# Substitutions in a nanobody against a Pseudomonas immunity protein

The target was an immunity 50 family protein from Pseudomonas, possibly a single domain of it, and the binder was a nanobody of 123 residues. All structures and binding effects described here came from computation, not measurement.

Target sequence: MKFWNELDGSVFLSKVFSTPVPINAIELFGVSIDNDKNNMTIGFDIDEVPDVIPEKWSRTKFNTCRLGLEFGEVRELSMKNIPTSSKLKVEIKKTENSYLVDISTGVSVIRFTAKFVFLRGPTVYFNAERL

Starting nanobody: QVQLVESGGGLVQAGGSLRLSCAASGSSPRFLLPGWYRQAPGKERELVAAINDDGDTVYADSVKGRFTISRDNAKNTVYLQMNSLKPEDTAVYYCNFQGVSSTRGSSKLESYWGKGTPVTVSS

Here is the predicted structure of the unmutated complex.
């Protein structure tokens, strides 16, 4: 998969960006695992910033776009050296009935398969540390 | 199983208003994306409006400013208020819920569709 716009739940993303948004680097801020239901969510910031401003955001200053992903039927989860401030490269490969997810940098890895992925957000905020 | 009950369609003159409702009953999955779609004869089904968990909304350009989607989470119901109706709004309107149903060891994303409710706007 090449664009966040290809995911279920992406209709809101598509309304605030004039062009498709590539799946690339993320700054991860949260991982939540419900092992009883075999469900996982991640929260992250992307480099791209919305360029189609809905009325809701017209009086809000922002420089950062935040997304989330929800995964179900998570299998073969491996997590190593999860960073607090590094960017990770995201690859999502759709197979016949599942998704292979790889979120990594040279020393950090989050890798698993899932039966579904659902895009949450976008939201926007101002991050003073982002220049 | 989830059953969707649609109401509020019918015949109305141009400039009039209708309020559609769609209630989900039965086993109640976590609904991520309630929405309304429409299909006019000979055309593809198109998104009219959708609303997410956070109350964010999207609208087709053709209905923006005239239609308002809302939800009542306690009743698992989604509404479409249609004002200033035009003959071009004539279609069958379908509600759609995407939701996550969970059991021990399993979470599934499923899509539920209503049977559709006709709306006719006469000039």
């Amino acid at each position: 998969m090449k664009f966040w716009n290809e995911l279920d739940g992406s209709v809101f993303l598509s309304k605030v960006f004039s062009t498709p948004v590539p799946i690339n680097a993320i700054e991860l801020f949260g991982v939540s695992i419900d092992n009883d239901k075999n469900n996982m969510t991640i929260g992250f910031d992307i480099d791209e910033v919305p360029d189609v401003i809905p009325e809701k955001w017209s009086r809000t200053k922002f420089n950062t776009c935040r997304l989330g992903l929800e995964f179900g039927e998570v299998r073969e989860l491996s997590m190593k050296n999860i960073p607090t401030s590094s960017k990770l490269k995201v690859e999502i490969k759709k197979t016949e009935n599942s998704y292979l997810v790889d979120i990594s940098t040279g020393v950090s890895v989050i890798r698993f398969t899932a039966k579904f992925v659902f895009l949450r957000g976008p939201t926007v905020y101002f991050n003073a540390e982002r220049l | 199983q989830v059953q969707l009950v649609e109401s509020g369609g019918g015949l109305v003159q141009a400039g009039g208003s209708l309020r559609l409702s769609c209630a989900a009953s039965g086993s109640s999955p976590r609904f991520l994306l309630p929405g309304w779609y429409r299909q006019a004869p000979g055309k593809e089904r198109e998104l009219v409006a959708a609303i997410n968990d956070d109350g964010d909304t999207v609208y087709a350009d053709s209905v923006k400013g005239r239609f308002t989607i809302s939800r009542d989470n306690a009743k698992n119901t989604v509404y479409l208020q249609m004002n200033s109706l035009k003959p071009e709004d004539t279609a069958v309107y379908y509600c759609n819920f995407q939701g996550v149903s969970s059991t021990r060891g399993s979470s599934k994303l499923e899509s539920y569709w209503g049977k559709g409710t006709p709306v006719t706007v006469s000039s």

Residues are numbered sequentially along each chain, without an antibody numbering scheme.

All three binding loops met the target in the starting model. In CDR1, Arg30 formed a salt bridge with target Glu70, while Leu32 rested on target Phe118. Leu33 joined the CDR2 residues Asn52, Asp56 and Val58 around target Phe12, with Asp56 also pairing with target Lys56. CDR3 laid Val100 and Leu109 against target Phe116 and made polar contacts with the target's loop residues Asp36, Lys37 and Glu73.

Each round modified the best design so far, called the incumbent, and was judged against it.

## Round 1: Arg104Leu

Carrying Arg104Leu, the nanobody was predicted to bind less well than the starting design. This CDR3 arginine had formed a salt bridge with target Asp36. Leucine, with no charge to offer, found no lasting contact, and the substitution was dropped.

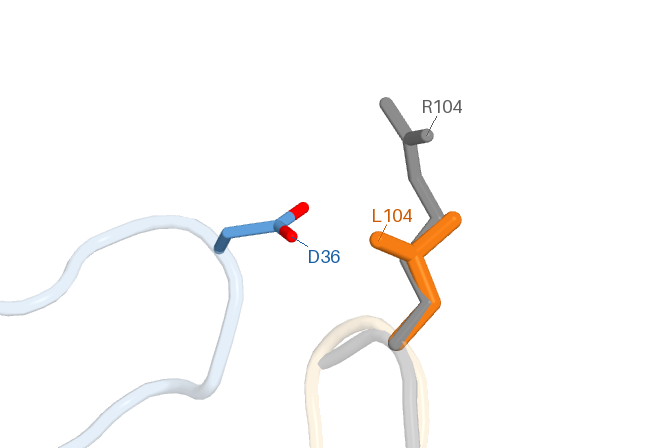
Arg104Leu beside target Asp36, with the old side chain in gray, the new one in orange and the target in blue. These views use one predicted model apiece and draw its polar contacts as dashes; the text counts only contacts that most of the models share.

## Round 2: Thr103Ser and Gly105Val

The predicted consequence of Thr103Ser with Gly105Val was strengthened binding. Both new CDR3 residues only grazed the target, and the backbone hydrogen bonds from Gly105 to target Asp36 and from Ser107 to target Lys37 disappeared.

In exchange, Ser102 bonded to the backbone of target Lys37, while Arg104 settled against target Asp36 and bonded through its own backbone to target Asn38. The loop may have found a better seat, though neither substitution can take sole credit. The pair was carried forward.

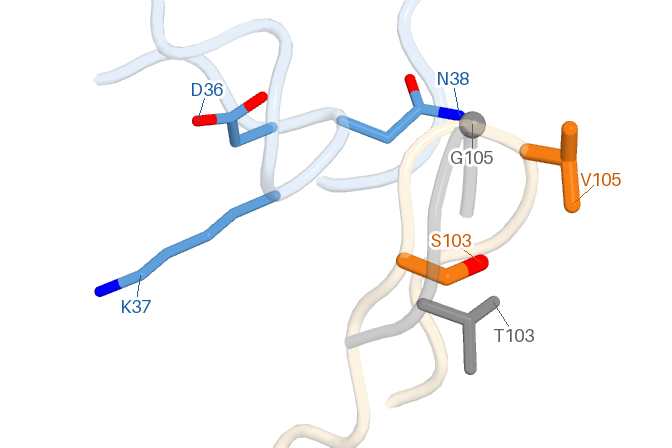
Thr103Ser and Gly105Val with target Asp36, Lys37 and Asn38.

## Round 3: Asp53Glu and Ser103Thr

For Asp53Glu with Ser103Thr, modelled binding held about steady. Glutamate kept the salt bridge that Asp53, in CDR2, made with target Arg120, and either residue at 103 made only light contact. Restoring threonine at no evident cost hinted that Val105 mattered more in the previous round, although the accompanying substitution clouded that inference. The incumbent stayed.

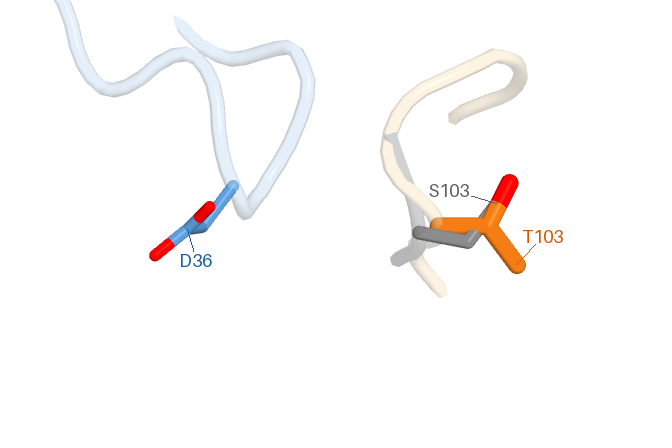
Ser103Thr near target Asp36.

## Round 4: Leu33Gln

Leu33Gln was favorable for predicted binding. Leucine at this CDR1 position had touched target Val11, Phe12 and Phe118, whereas glutamine kept only Phe12. A polar side chain might suit a partly exposed site, but the contacts did not explain the gain. Gln33 joined the incumbent.

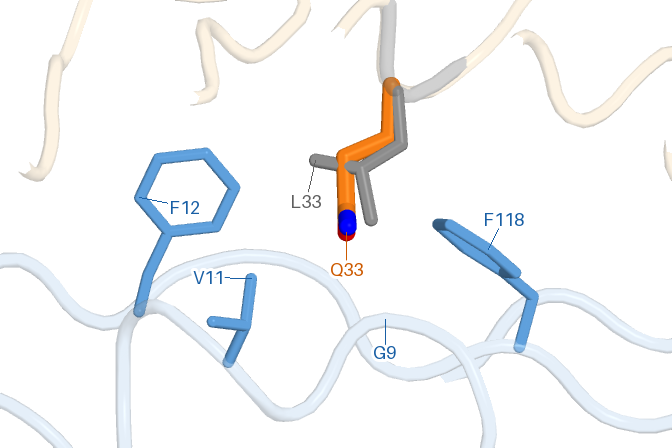
Leu33Gln among target Gly9, Val11, Phe12 and Phe118.

## Round 5: Leu32Phe

Computed engagement of the target by the Leu32Phe variant waned sharply. Leu32 had sat against Phe118 on a target strand, and with phenylalanine in this CDR1 position the nanobody could not be placed reliably. The larger, rigid ring may not have fitted, but there was no trustworthy structure to confirm that. Leucine was retained.

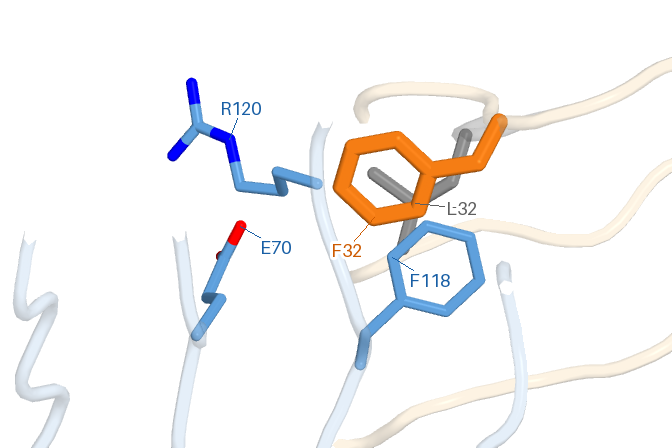
Leu32Phe with target Glu70, Phe118 and Arg120.

## Round 6: Leu109Val

With Leu109Val, the nanobody was greatly impaired in predicted binding relative to the incumbent. Valine still reached target Asp8, Phe116 and Phe118, but elsewhere in CDR3, Ser102 and Arg104 lost their hydrogen bonds to target Lys37 and Asn38. Keeping a shorter side chain in contact perhaps pulled the loop out of position. New contacts with target Gly9 and Val11 did not compensate, and Leu109 stayed.

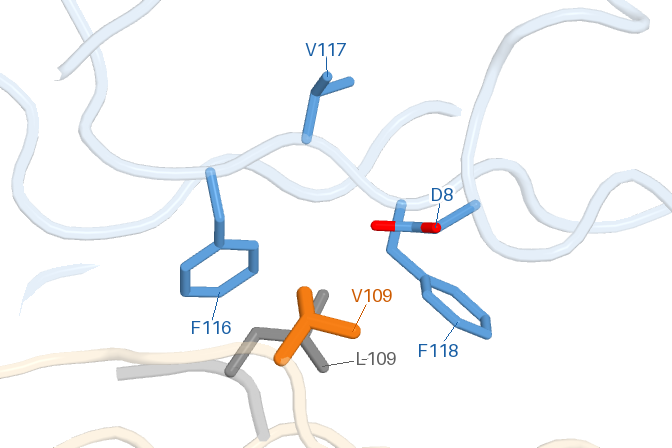
Leu109Val against target Asp8, Phe116, Val117 and Phe118.

## Round 7: Pro34Leu

Pro34Leu resulted in stronger predicted binding. Neither residue at this CDR1 position made consistent contact with the target, so the effect was probably indirect: removing proline's backbone constraint may have let nearby residues adjust. Framework Leu47 now met target Val11, and Asp54 in CDR2 gained a salt bridge with target Arg120, although Asp56 lay less snugly against target Lys56. Leu34 was carried forward.

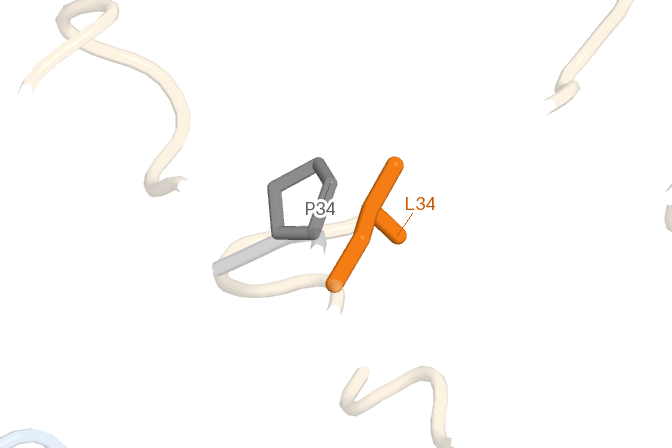
Pro34Leu, with no target residue close enough to be drawn.

## Round 8: Asp53Lys

For Asp53Lys, computed binding was far lower. The charge reversal replaced a salt bridge to target Arg120 with a close approach between two positive groups, and neighboring Asp54 lost its bridge too. Together with the earlier tolerance of glutamate, this suggested that position 53 needed negative charge more than an exact length. The substitution was discarded.

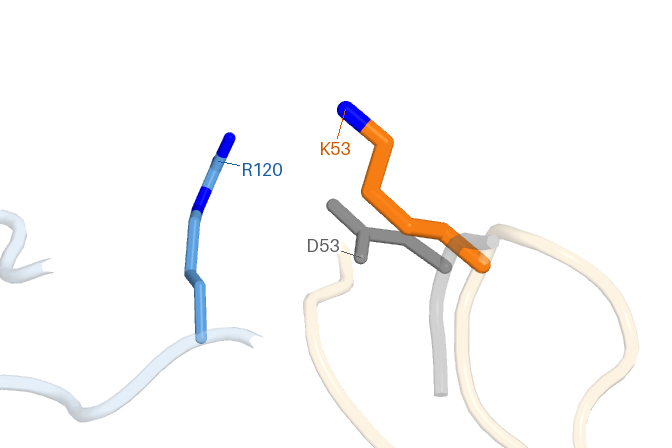
Asp53Lys beside target Arg120.

## Round 9: Ser103His

Ser103His was unfavorable for modelled binding. Like serine, histidine only brushed target Asp36, Lys37 and Asn38, so the contacts offered no explanation. This part of CDR3 may simply accommodate small residues such as serine and threonine more easily than a ring. Ser103 remained.

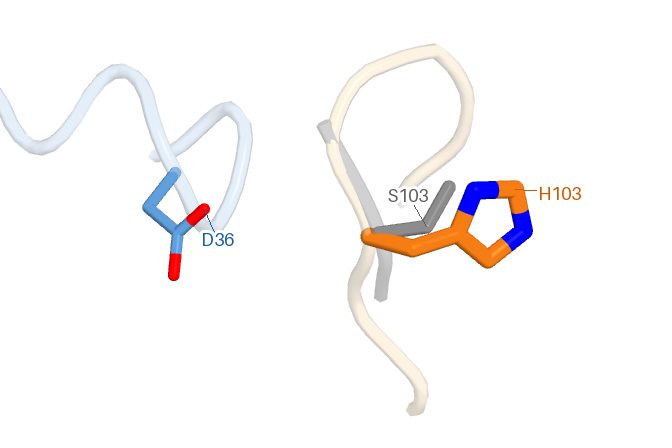
Ser103His near target Asp36.

## Round 10: Ser102Ile

Predicted engagement by the Ser102Ile variant fell steeply. Isoleucine still lay against target Lys37, but it had no hydroxyl, and the hydrogen bond to that residue's backbone vanished. Further along CDR3, Arg104 and Ser106 lost their bonds to target Asn38 and Glu73, though Ser107 gained some contacts. The small polar serine seemed to support a wider network, and it was kept.

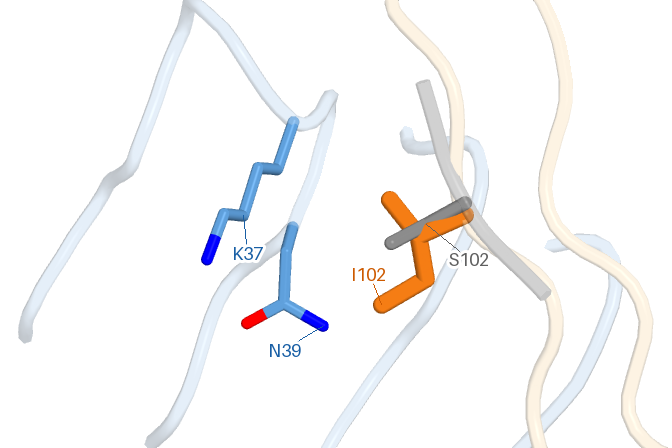
Ser102Ile with target Lys37 and Asn39.

## Round 11: Arg30Lys

Carrying Arg30Lys, the nanobody was expected to bind far more weakly than the incumbent. Arg30 in CDR1 had paired with target Glu70 despite sitting near the target's positive Lys37 and Arg120. Lysine lost the salt bridge yet stayed close to Arg120. Arginine's longer reach and broader charged tip were probably what made this site worthwhile, and the incumbent stood.

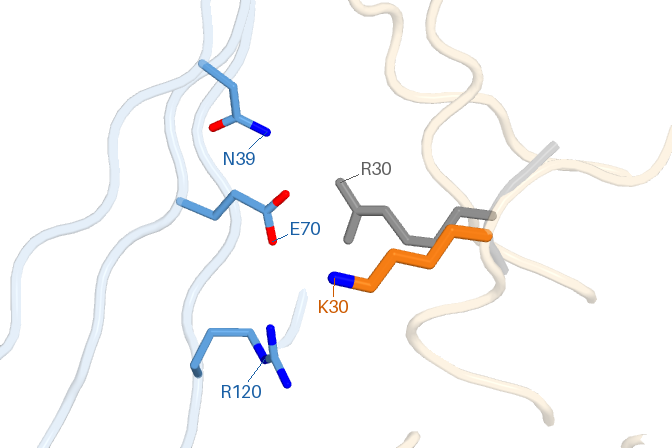
Arg30Lys among target Asn39, Glu70 and Arg120.

## Round 12: Lys108Glu

Lys108Glu left predicted binding largely preserved. Both side chains merely skimmed target Phe116, which may explain why this CDR3 position tolerated a charge reversal. Ser106 lost its hydrogen bond to target Glu73 without a clear net penalty. With no gain evident, Lys108 stayed.

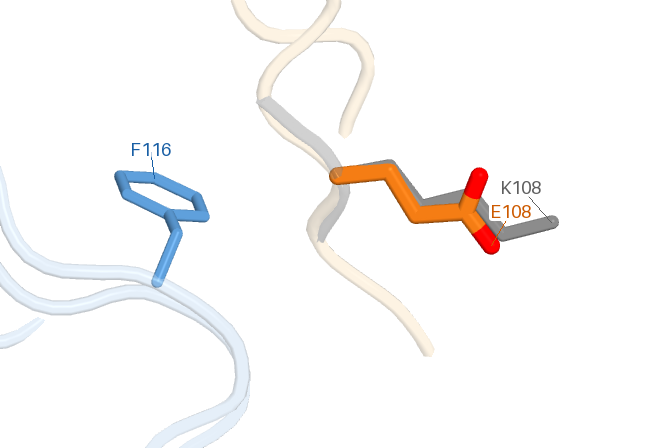
Lys108Glu near target Phe116.

## Round 13: Asp56Gly

For Asp56Gly, modelled binding was lower. The CDR2 aspartate had done two jobs, leaning on target Phe12 and forming a salt bridge with target Lys56. Glycine, lacking a side chain, hardly reached either. CDR3 also traded several contacts, and the variant was set aside.

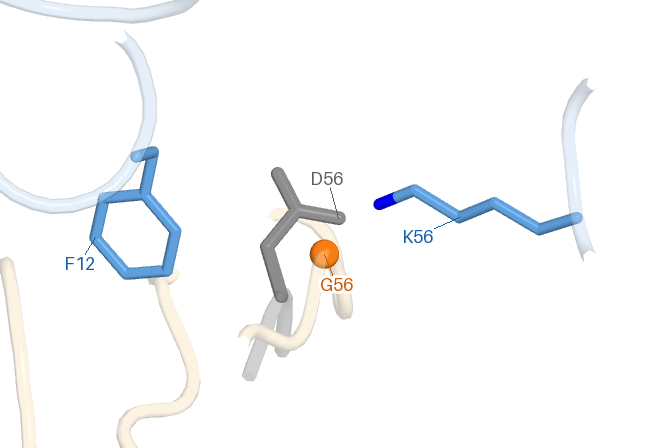
Asp56Gly with target Phe12 and Lys56.

## Round 14: Asp56Tyr

Asp56Tyr was unfavorable for computed binding. Tyrosine made close contact with both target Phe12 and Lys56 but could not form the salt bridge. Since both removing and enlarging the side chain carried a cost, the negative charge was the likely missing ingredient. Asp56 was retained.

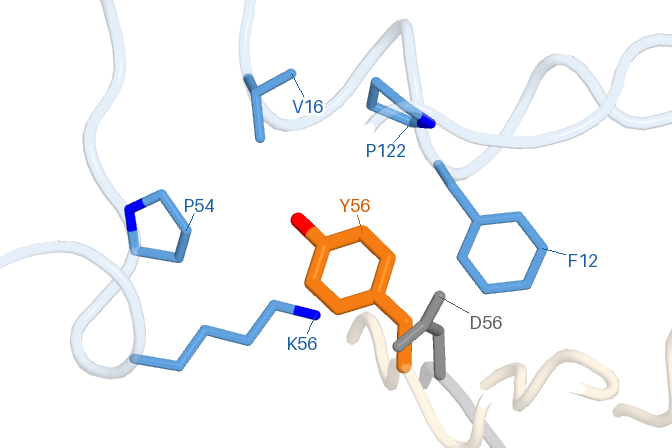
Asp56Tyr among target Phe12, Val16, Pro54, Lys56 and Pro122.

## Round 15: Val58Leu

Predicted engagement by the Val58Leu variant persisted essentially unchanged. The longer CDR2 side chain kept target Phe12 and Lys15 and added Val11, all helical residues, while Leu32 picked up target Glu70. Extra contact brought no clear benefit here, so the incumbent kept valine.

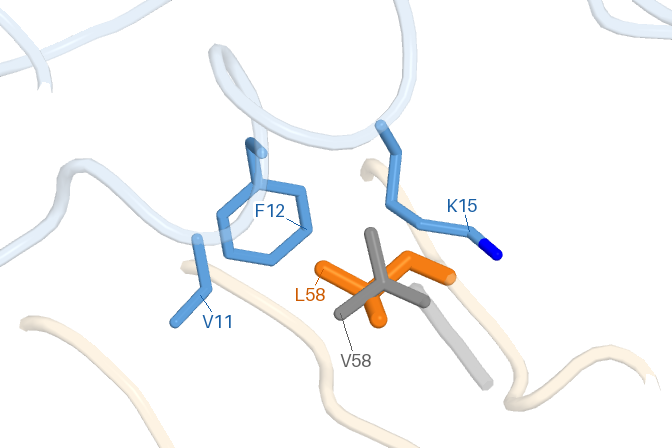
Val58Leu against target Val11, Phe12 and Lys15.

## Round 16: Leu32Pro and Ile51Leu

With Leu32Pro and Ile51Leu, the nanobody was severely impaired in predicted binding, and no dependable bound arrangement emerged. Leu32 had covered target Phe118, whereas Ile51 in CDR2 had only grazed target Phe12. Proline's backbone restrictions and the earlier sensitivity of position 32 made Leu32Pro the likelier cause, but the two were not tested separately. Both were dropped.

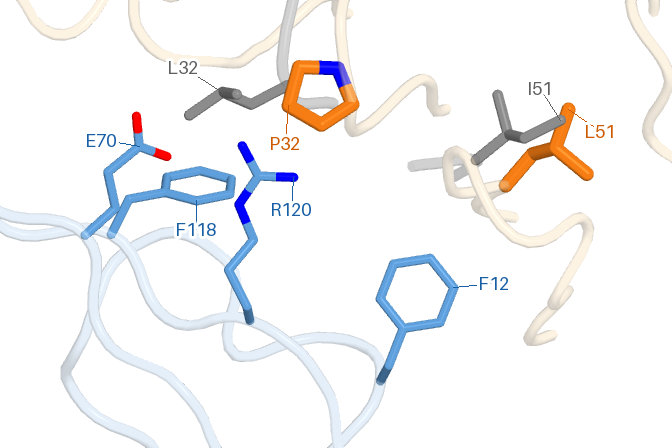
Leu32Pro and Ile51Leu with target Phe12, Glu70, Phe118 and Arg120.

## Round 17: Ser106Asn and Ser107Arg

The computed consequence of Ser106Asn with Ser107Arg was much weaker binding. Both CDR3 serines had hydrogen bonded to target Glu73, Ser107 through its backbone, and neither bond survived. Arg107 bonded to the backbone of target Lys37 and touched Glu73 without forming a salt bridge, while Ser102 and Arg104 lost contacts. The added bulk plausibly unseated the loop, though the blame could not be divided. Neither substitution was kept.

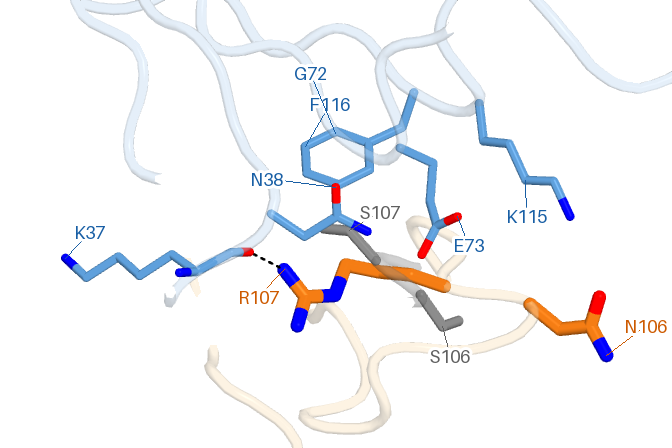
Ser106Asn and Ser107Arg with target Lys37, Asn38, Gly72, Glu73, Lys115 and Phe116.

## The final design

The best design carried Leu33Gln, Pro34Leu, Thr103Ser and Gly105Val. It was predicted to bind far better than the starting nanobody, and its interface was modelled with confidence.

Final nanobody: QVQLVESGGGLVQAGGSLRLSCAASGSSPRFLQLGWYRQAPGKERELVAAINDDGDTVYADSVKGRFTISRDNAKNTVYLQMNSLKPEDTAVYYCNFQGVSSSRVSSKLESYWGKGTPVTVSS

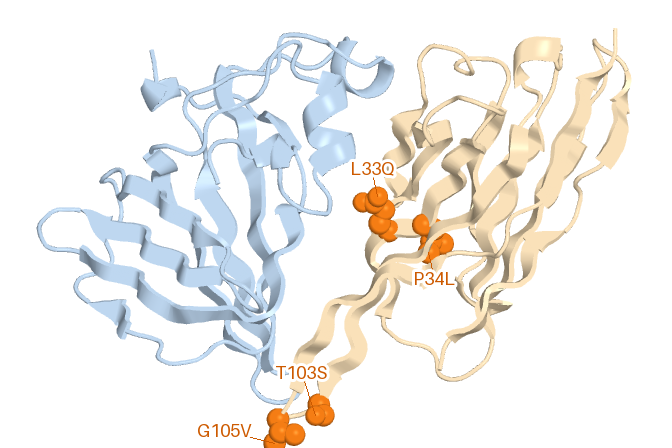
The whole final complex, with the target in pale blue, the nanobody in pale orange and the side chains that differ from the start as orange spheres.

## What this target wants from a binder

The predictions favor well-placed charges on the binder: arginine at 30 for target Glu70, arginine at 104 for target Asp36, acidic residues at 53 and 54 for target Arg120, and aspartate at 56 for target Lys56.

They also favor leucines at binder positions 32 and 109 over the target's Phe116 and Phe118 patch, and valine or leucine at 58 against the helix bearing Phe12. In CDR3, serines at 102, 106 and 107 suit the hydrogen bonding around target Lys37 and Glu73. The preferred supporting residues are Gln33, Leu34 and Val105 with a small neighbor at 103, all of which appeared to help without adding strong contacts of their own.

The predictions argue against removing or reversing paired charges, crowding CDR3 with bulky side chains at its serines, and assuming that a conservative swap is safe. Arg30Lys and Leu109Val looked mild, yet both were among the costliest substitutions for modelled binding.